Shaping a nanobody against a putative pterin-4-alpha-carbinolamine dehydratase

A tyrosine on a short loop between two strands marks one edge of the binding site on this target, a putative pterin-4-alpha-carbinolamine dehydratase from the Terrabacteria group. Beside it stretches a sheet rich in threonines and acidic side chains. The starting nanobody meets the tyrosine with CDR3 and lays CDR1 and CDR2 against the sheet. All structures and outcomes here are computational predictions, not laboratory measurements.

Target sequence: MSDAADKNVLDDEQITEALAELPGWAHTEGALTFTAKCESAEAAIGLFDKIAAAAENANHHPDVLWSYNEITVDLSSHDVGGVTQRDTRLAKTISGLAEAAGAQVYDGQD

Starting nanobody: QVQLVESGGGLVQAGGSLRLSCAASGSISSLHRAGWYRQAPGKQRELVAAILGFRLIVYADSVKGRFTLSRDNAKNTVYLQMNSLKPEDTAVYYCNVLDDEEYWGQGTQVTVSS

This is the structural model for those sequences.
Amino acid sequence: MSDAADKNVLDDEQITEALAELPGWAHTEGALTFTAKCESAEAAIGLFDKIAAAAENANHHPDVLWSYNEITVDLSSHDVGGVTQRDTRLAKTISGLAEAAGAQVYDGQD
Amino acid sequence: QVQLVESGGGLVQAGGSLRLSCAASGSISSLHRAGWYRQAPGKQRELVAAILGFRLIVYADSVKGRFTLSRDNAKNTVYLQMNSLKPEDTAVYYCNVLDDEEYWGQGTQVTVSS
Repeated sequence: MSDAADKNVLDDEQITEALAELPGWAHTEGALTFTAKCESAEAAIGLFDKIAAAAENANHHPDVLWSYNEITVDLSSHDVGGVTQRDTRLAKTISGLAEAAGAQVYDGQD
Repeated sequence: QVQLVESGGGLVQAGGSLRLSCAASGSISSLHRAGWYRQAPGKQRELVAAILGFRLIVYADSVKGRFTLSRDNAKNTVYLQMNSLKPEDTAVYYCNVLDDEEYWGQGTQVTVSS
């Protein structure tokens, strides 16, 4: 059950603190974005299915882009125009799913 | 079929600039995931810069502030502007696009003389 705190737009300090525990996620243009590189296109499909299920359970849905063996996720709270705890909470879940799938994260090195 | 046509490589003096282009043709419909890798002799291929989906562009630490990745969706082309070139930037540069599968260009040589 969400409450009023779930709709609070996080400031830069709060987002920086959240990102410290979210390797591979970046904050840009009012959203959190993440790209997972899977071992195969089939593995990427499997990861997408798990992300979709998590989004349904949270009643909070990202934008998702699938390109071959990569899944890119973009999280924002459009109703309040920024990043909220709904976004950082789902990002933590997605990170766990990507790790369980053995996916690699982009950090500027390959 | 799908083709990535690279251009803009060559020989340049240290401190100079080059602009690489990669024009995508065939069934590639978007450049949401596209970028450049490079490989110097005796080294592993490394990411130089890439567009990652919606809005993020990532750069290798060694090129940040000197290289700029951009795209022109109307021309289905990705560009790498390389400024303040150093001899250690010498490599074959490969265009890379992920769409329905992974696509690579044939590579273009960049040589930076000291």

Numbering is sequential along each chain and follows no antibody scheme. Each trial mutates the incumbent, meaning the best nanobody so far.

1. F54L/D99H alters two loops. In CDR2, F54 lies against target D63, V64, L65, T72 and D74, while in CDR3, D99 shares a main-chain hydrogen bond with target Y68. The variant ranks worse than the starting design. It has no reliable modelled position, so its contacts are unknown, but leucine may cover too little of the patch that the aromatic ring spans.

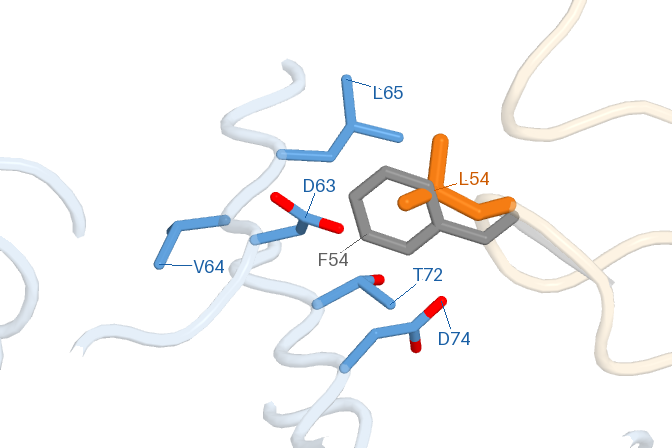
F54L beside target D63, V64, L65, T72 and D74, with the old side chain gray, the new one orange and target residues blue. Throughout, dashed lines are the polar contacts of just the one model drawn; the description keeps to bonds found in a majority of the models.

2. R55I/L56I changes neighbours in CDR2. R55 rests on target T28 and E29 and forms salt bridges with E29 and D74, while binder L56 touches target A26 and T33. Predicted binding is weaker. The new contacts cannot be assigned, although the loss of charge is a likely cause, since isoleucine cannot pair with either carboxylate.

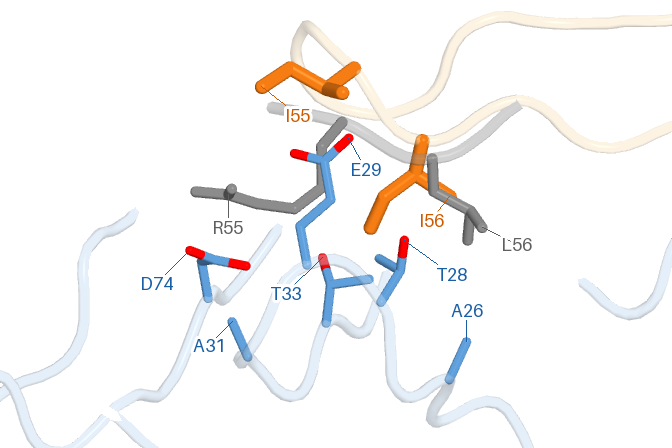
R55I/L56I laid onto the incumbent's pose, near target A26, E29, T33 and D74.

3. G53R/D100K places positive residues at two marginal positions: G53 in CDR2 grazes target L65 and T72, and D100 in CDR3 grazes target Y68. The modelled interaction gets weaker, and the binder's placement becomes uncertain. Even on an acidic surface, arginine may not fit into a space previously occupied by glycine.

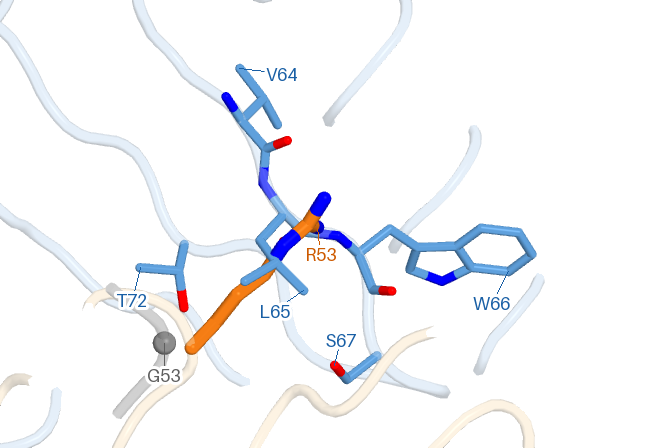
G53R superimposed on the incumbent's pose, with target L65, S67 and T72.

4. R55D/L98F reverses the charge that pairs with target E29 and D74, and enlarges the CDR3 leucine lying against target E70. The pair is predicted to destabilize the complex. No dependable structure emerges, but an aspartate at binder position 55 would probably be repelled by the acids that attract arginine.

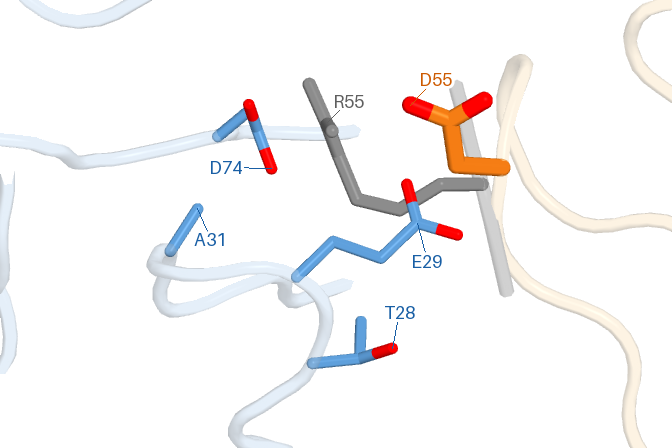
R55D laid onto the incumbent's pose, among target T28, E29, A31 and D74.

5. R33V/D100I makes two charged positions hydrophobic. In CDR1, R33 forms a salt bridge with target E70 and a hydrogen bond with target Y106, whereas binder D100 only brushes target Y68. Predicted binding is reduced, with the geometry unresolved. Valine can make neither of the arginine's polar bonds, which plausibly contributes.

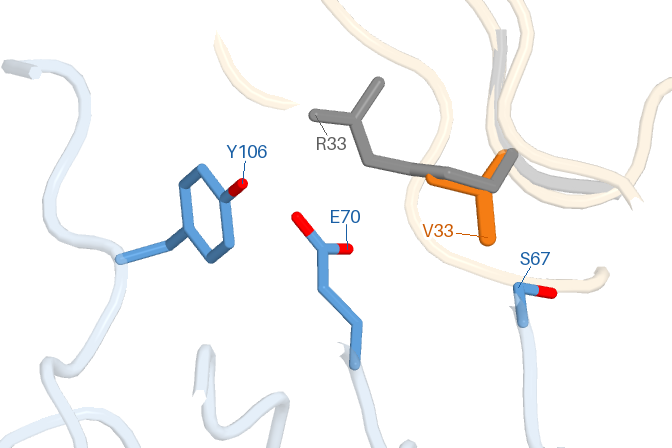
R33V overlaid on the incumbent's pose, with target S67, E70 and Y106.

6. D99H/E102V changes two CDR3 partners of target Y68: D99 bonds to its backbone and E102 leans against it. This design ranks worse and cannot be positioned with confidence. The earlier contacts offer little explanation, since histidine could in principle keep a main-chain bond.

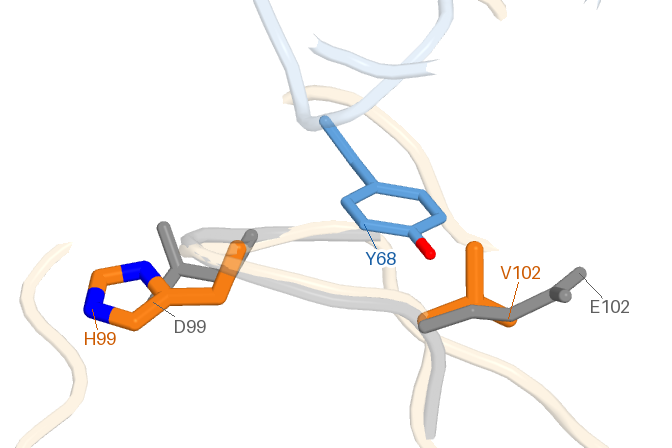
D99H/E102V laid onto the incumbent's pose beside target Y68.

7. L52Q/L56M replaces two CDR2 leucines, the first touching target T35 and Y106, the second target A26 and T33. The result is weaker predicted binding, without a trustworthy arrangement of the chains. Polar glutamine may suit the tyrosine ring less well than leucine does, though its effect cannot be separated from the methionine's.

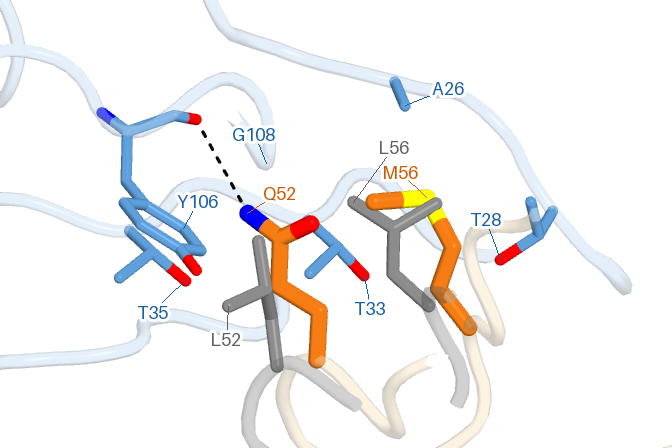
L52Q/L56M with target A26, T33, T35 and Y106.

8. E101W/E102Y puts aromatic rings in place of the two CDR3 glutamates that lie against target Y68. The modelled interaction weakens. The complex is too uncertain to reveal any ring stacking, and two bulky neighbours may simply be hard to accommodate around this short target loop.

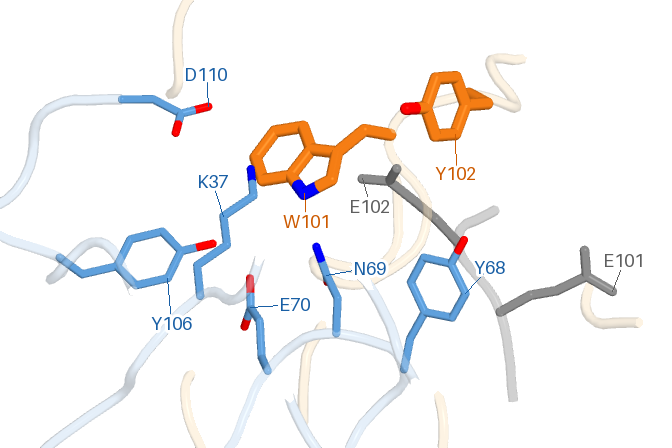
E101W/E102Y superimposed on the incumbent's pose, with target K37, Y68, N69 and E70.

9. L52I/E102D makes conservative mutations at the leucine contacting target T35 and Y106 and at a glutamate contacting target Y68. The variant ranks below the incumbent, and its binding mode is unclear. Shape may matter here, since isoleucine branches nearer the backbone than leucine and aspartate has less reach than glutamate.

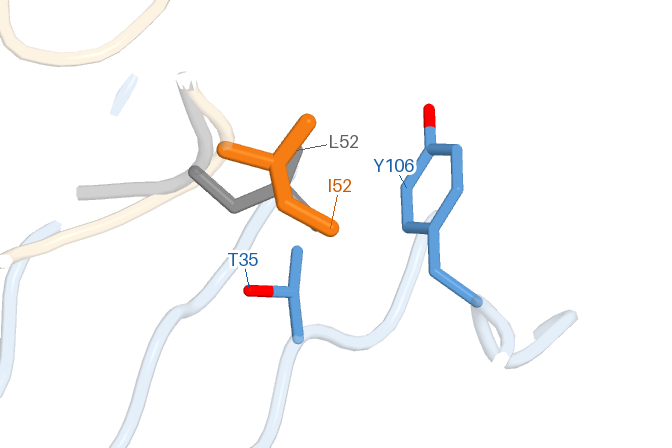
L52I next to target T35 and Y106.

10. H32L/L52W exchanges the CDR1 histidine resting on target L65 and enlarges the CDR2 leucine beside target T35 and Y106. Predicted binding is reduced. No contacts can be read reliably, but tryptophan could crowd the space that leucine fills, outweighing any hydrophobic gain at binder position 32.

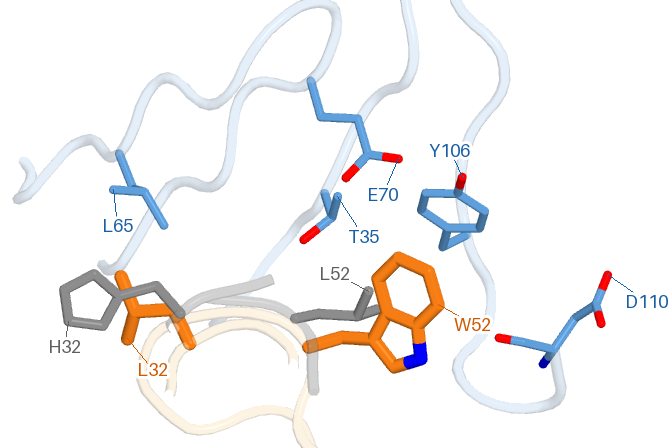
H32L/L52W with target T35, L65, E70 and Y106.

11. H32R/D100F replaces the same histidine on target L65, together with the aspartate at the fringe of target Y68. These mutations are predicted to destabilize the complex, leaving its arrangement in doubt. A charged arginine may be a poor neighbour for the target leucine, although either mutation could be responsible.

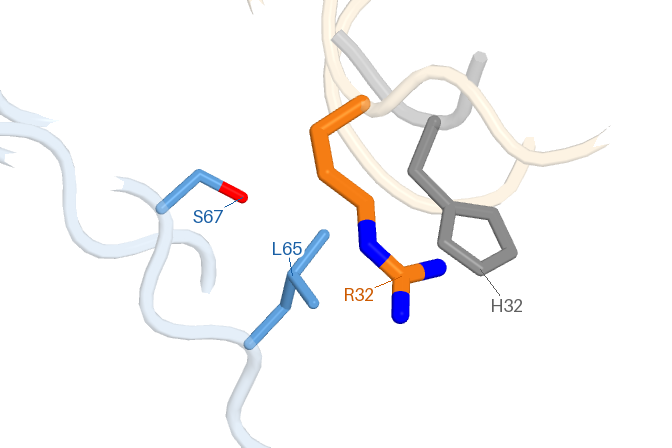
H32R near target L65 and S67.

12. F54M/E101T removes the ring that spans target D63, V64, L65, T72 and D74, and shortens a CDR3 contact with target Y68. Predicted binding is weaker, and no clear docking emerges. Methionine, like leucine in trial 1, is hydrophobic but lacks a flat face, suggesting that this patch prefers an aromatic residue.

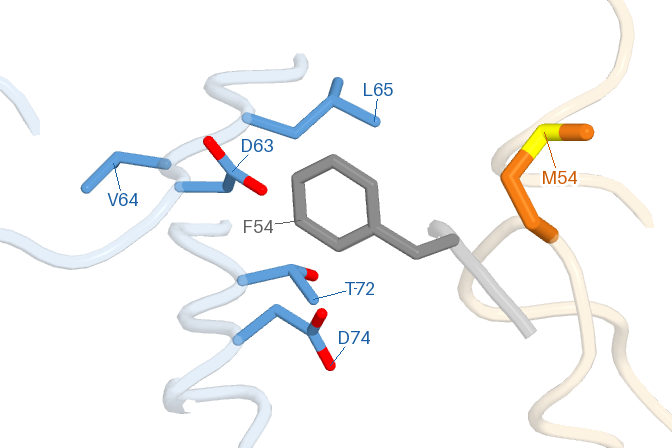
F54M laid onto the incumbent's pose over target D63, V64, L65, T72 and D74.

13. L98K/D99W changes adjacent CDR3 residues, of which L98 lies against target E70 and D99 bonds to the main chain of target Y68. Predicted binding is improved, and the variant becomes the incumbent. K98 keeps the packing on target E70 while adding a salt bridge to it and a hydrogen bond to target N69. These bonds probably outweigh the nearby like charge of target K37. Binder W99 preserves the backbone bond, which therefore does not require aspartate, but the share due to each mutation is unknown.

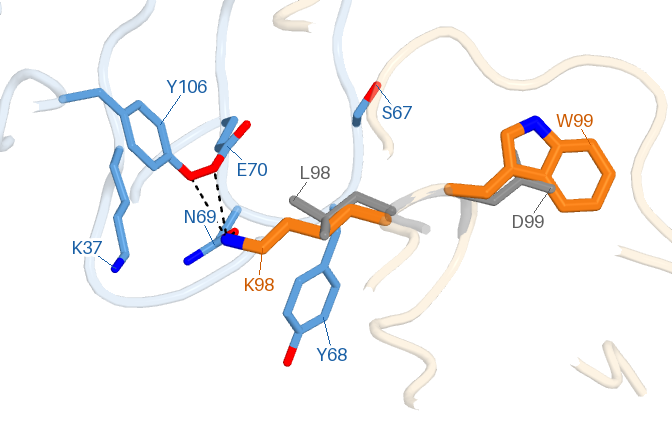
L98K/D99W with target K37, Y68, N69 and E70.

14. G53P/R55V alters the CDR2 glycine that skims target L65 and T72, and the arginine that touches target T28 and bridges E29 and D74. The design ranks far worse than the new incumbent and has no credible placement. Proline may distort the loop, while valine, like isoleucine and aspartate before it, cannot supply the salt bridges.

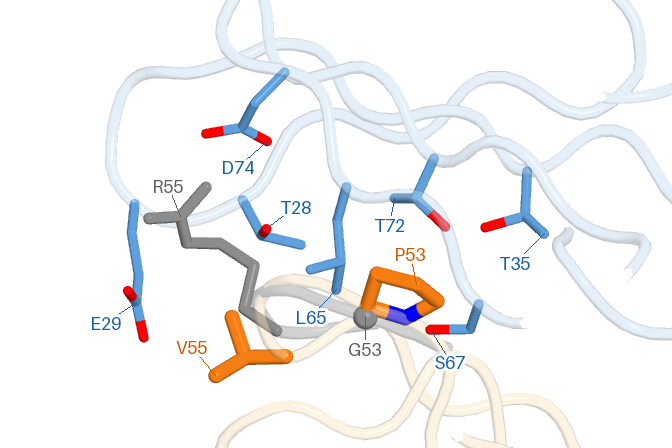
G53P/R55V overlaid on the incumbent's pose, with target T28, E29, L65, T72 and D74.

15. V58I/K98R enlarges the CDR2 valine lying on target G108 and Q109, and swaps the lysine bonded to target N69 and E70 for another base. The modelled interaction gets much weaker. With the contacts undetermined, one possibility is that arginine's broader head fits poorly beside target E70 and K37, so that charge alone is insufficient.

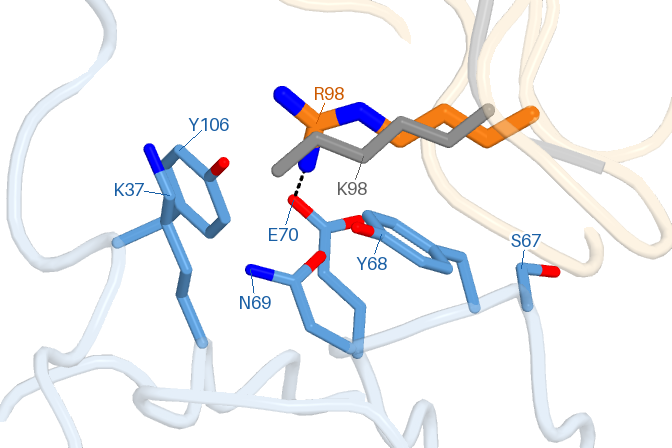
K98R among target K37, Y68, N69 and E70.

16. F54W/L56R changes two CDR2 residues. F54 covers target D63, V64, L65, T72 and D74, and L56 now touches target T33 and Q109. Predicted binding is much stronger, and both mutations are carried forward. W54 holds the same patch apart from target T72. Binder R56 lies along target A26 and T33, hydrogen bonds to the backbone of target G24 and Y106, and forms a salt bridge with target D110. Elsewhere, binder R33, R55 and K64 gain contacts with target S67, A31 and Q109, respectively. Arginine seems to pack with its stem and bond with its tip while tryptophan retains an aromatic face, though neither is tested alone.

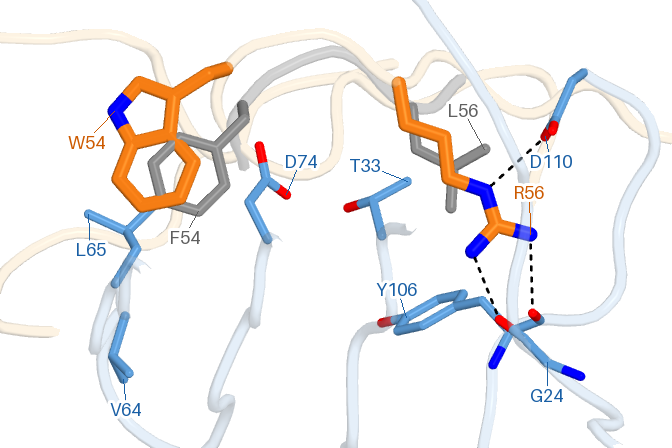
F54W/L56R with target G24, T33, L65, D74, Y106 and D110.

17. R56K/I57V replaces that arginine, with its bonds to target G24, Y106 and D110, and trims a CDR2 neighbour that only brushes target Q109 and D110. Predicted binding is greatly reduced. K56 keeps both backbone hydrogen bonds and the contact with target T33, but loses target A26 and the D110 salt bridge. Binder V57 makes no steady contact, K64 leaves target Q109, and W54 regains target T72. Lysine's shorter reach is a plausible cause, although the valine may contribute.

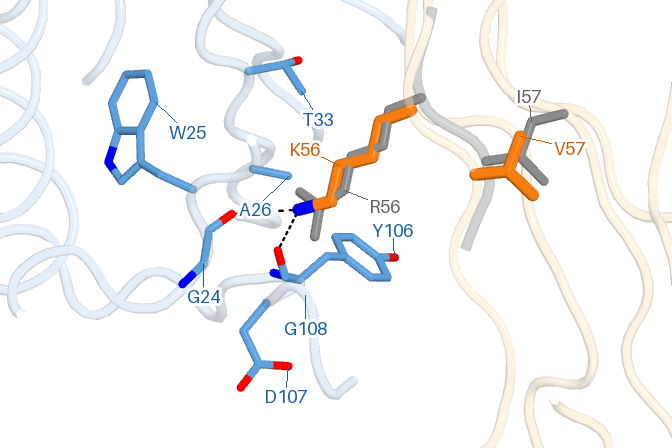
R56K/I57V with target G24, A26, T33 and Y106.

18. V58I/D100Y enlarges two residues that are only lightly engaged in the incumbent, V58 with target Q109 and D110, and D100 with target Y68. The variant ranks better and takes over as incumbent. I58 settles against target Y106, G108 and Q109, whereas binder Y100 still hardly meets target Y68. Framework D61 gains contact with target Q109, binder K98 is no longer close to target K37, and binder R33 loses target S67. Fuller packing by isoleucine is the likelier explanation. It also casts suspicion on K98R in trial 15, although the background there differs.

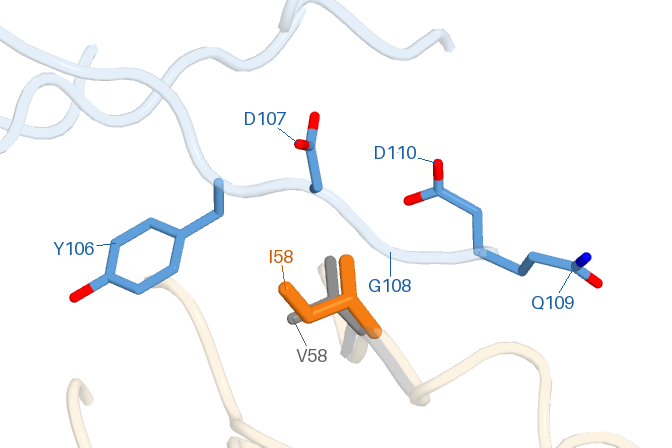
V58I against target Y106, G108, Q109 and D110.

19. L52W/I57Q changes the CDR2 leucine now resting on target Y106 and the isoleucine at the edge of target Q109 and D110. The pair is predicted to destabilize the complex severely, and no reliable geometry remains. Every variant that replaces L52 fares worse, which suggests a close fit for leucine, though each carries a second mutation.

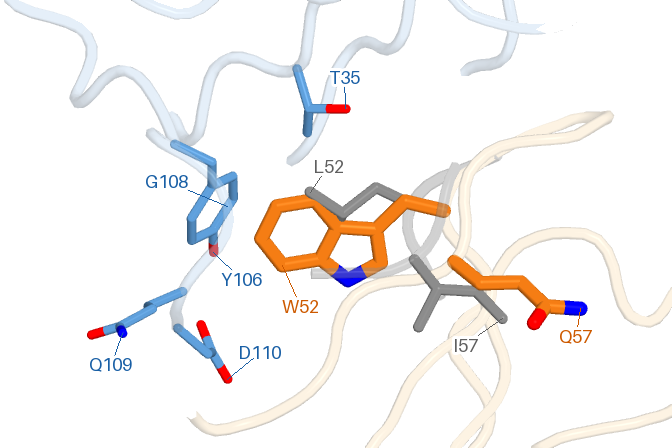
L52W/I57Q with target T35, Y106, Q109 and D110.

The best design overall comes from trial 18 and carries F54W/L56R/V58I/L98K/D99W/D100Y. It ranks far better than the starting nanobody, and its interface is predicted with moderate confidence.

Final nanobody: QVQLVESGGGLVQAGGSLRLSCAASGSISSLHRAGWYRQAPGKQRELVAAILGWRRIIYADSVKGRFTLSRDNAKNTVYLQMNSLKPEDTAVYYCNVKWYEEYWGQGTQVTVSS

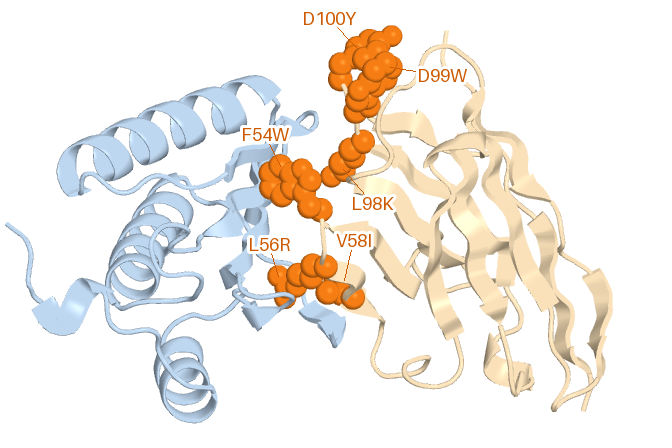
The whole final complex, with the target pale blue, the binder pale orange and the side chains that differ from the start as orange spheres.

Against this target, the predictions favor a binder that places positive side chains at specific acids: R33 and K98 at target E70, R55 at target E29 and D74, and R56 at target D110. The two bases do not appear interchangeable, with arginine preferred at position 56 and lysine at 98.

Between these charges, the favored binder sets a broad aromatic residue at position 54 over target D63 to L65, a leucine at 52 on target Y106, and an isoleucine at 58 along target Y106, G108 and Q109. Binder Y59, D61 and K64 add hydrogen bonds to the target's terminal Q109 and D110. Binder H32 rests on target L65, while the backbone of position 99 and residue E102 hold target Y68.

The predictions argue against removing the arginines at 33 and 55, losing the ring at 54, or replacing H32, L52, G53 or the CDR3 glutamates. Because every trial pairs two mutations, these preferences at single positions remain inferences.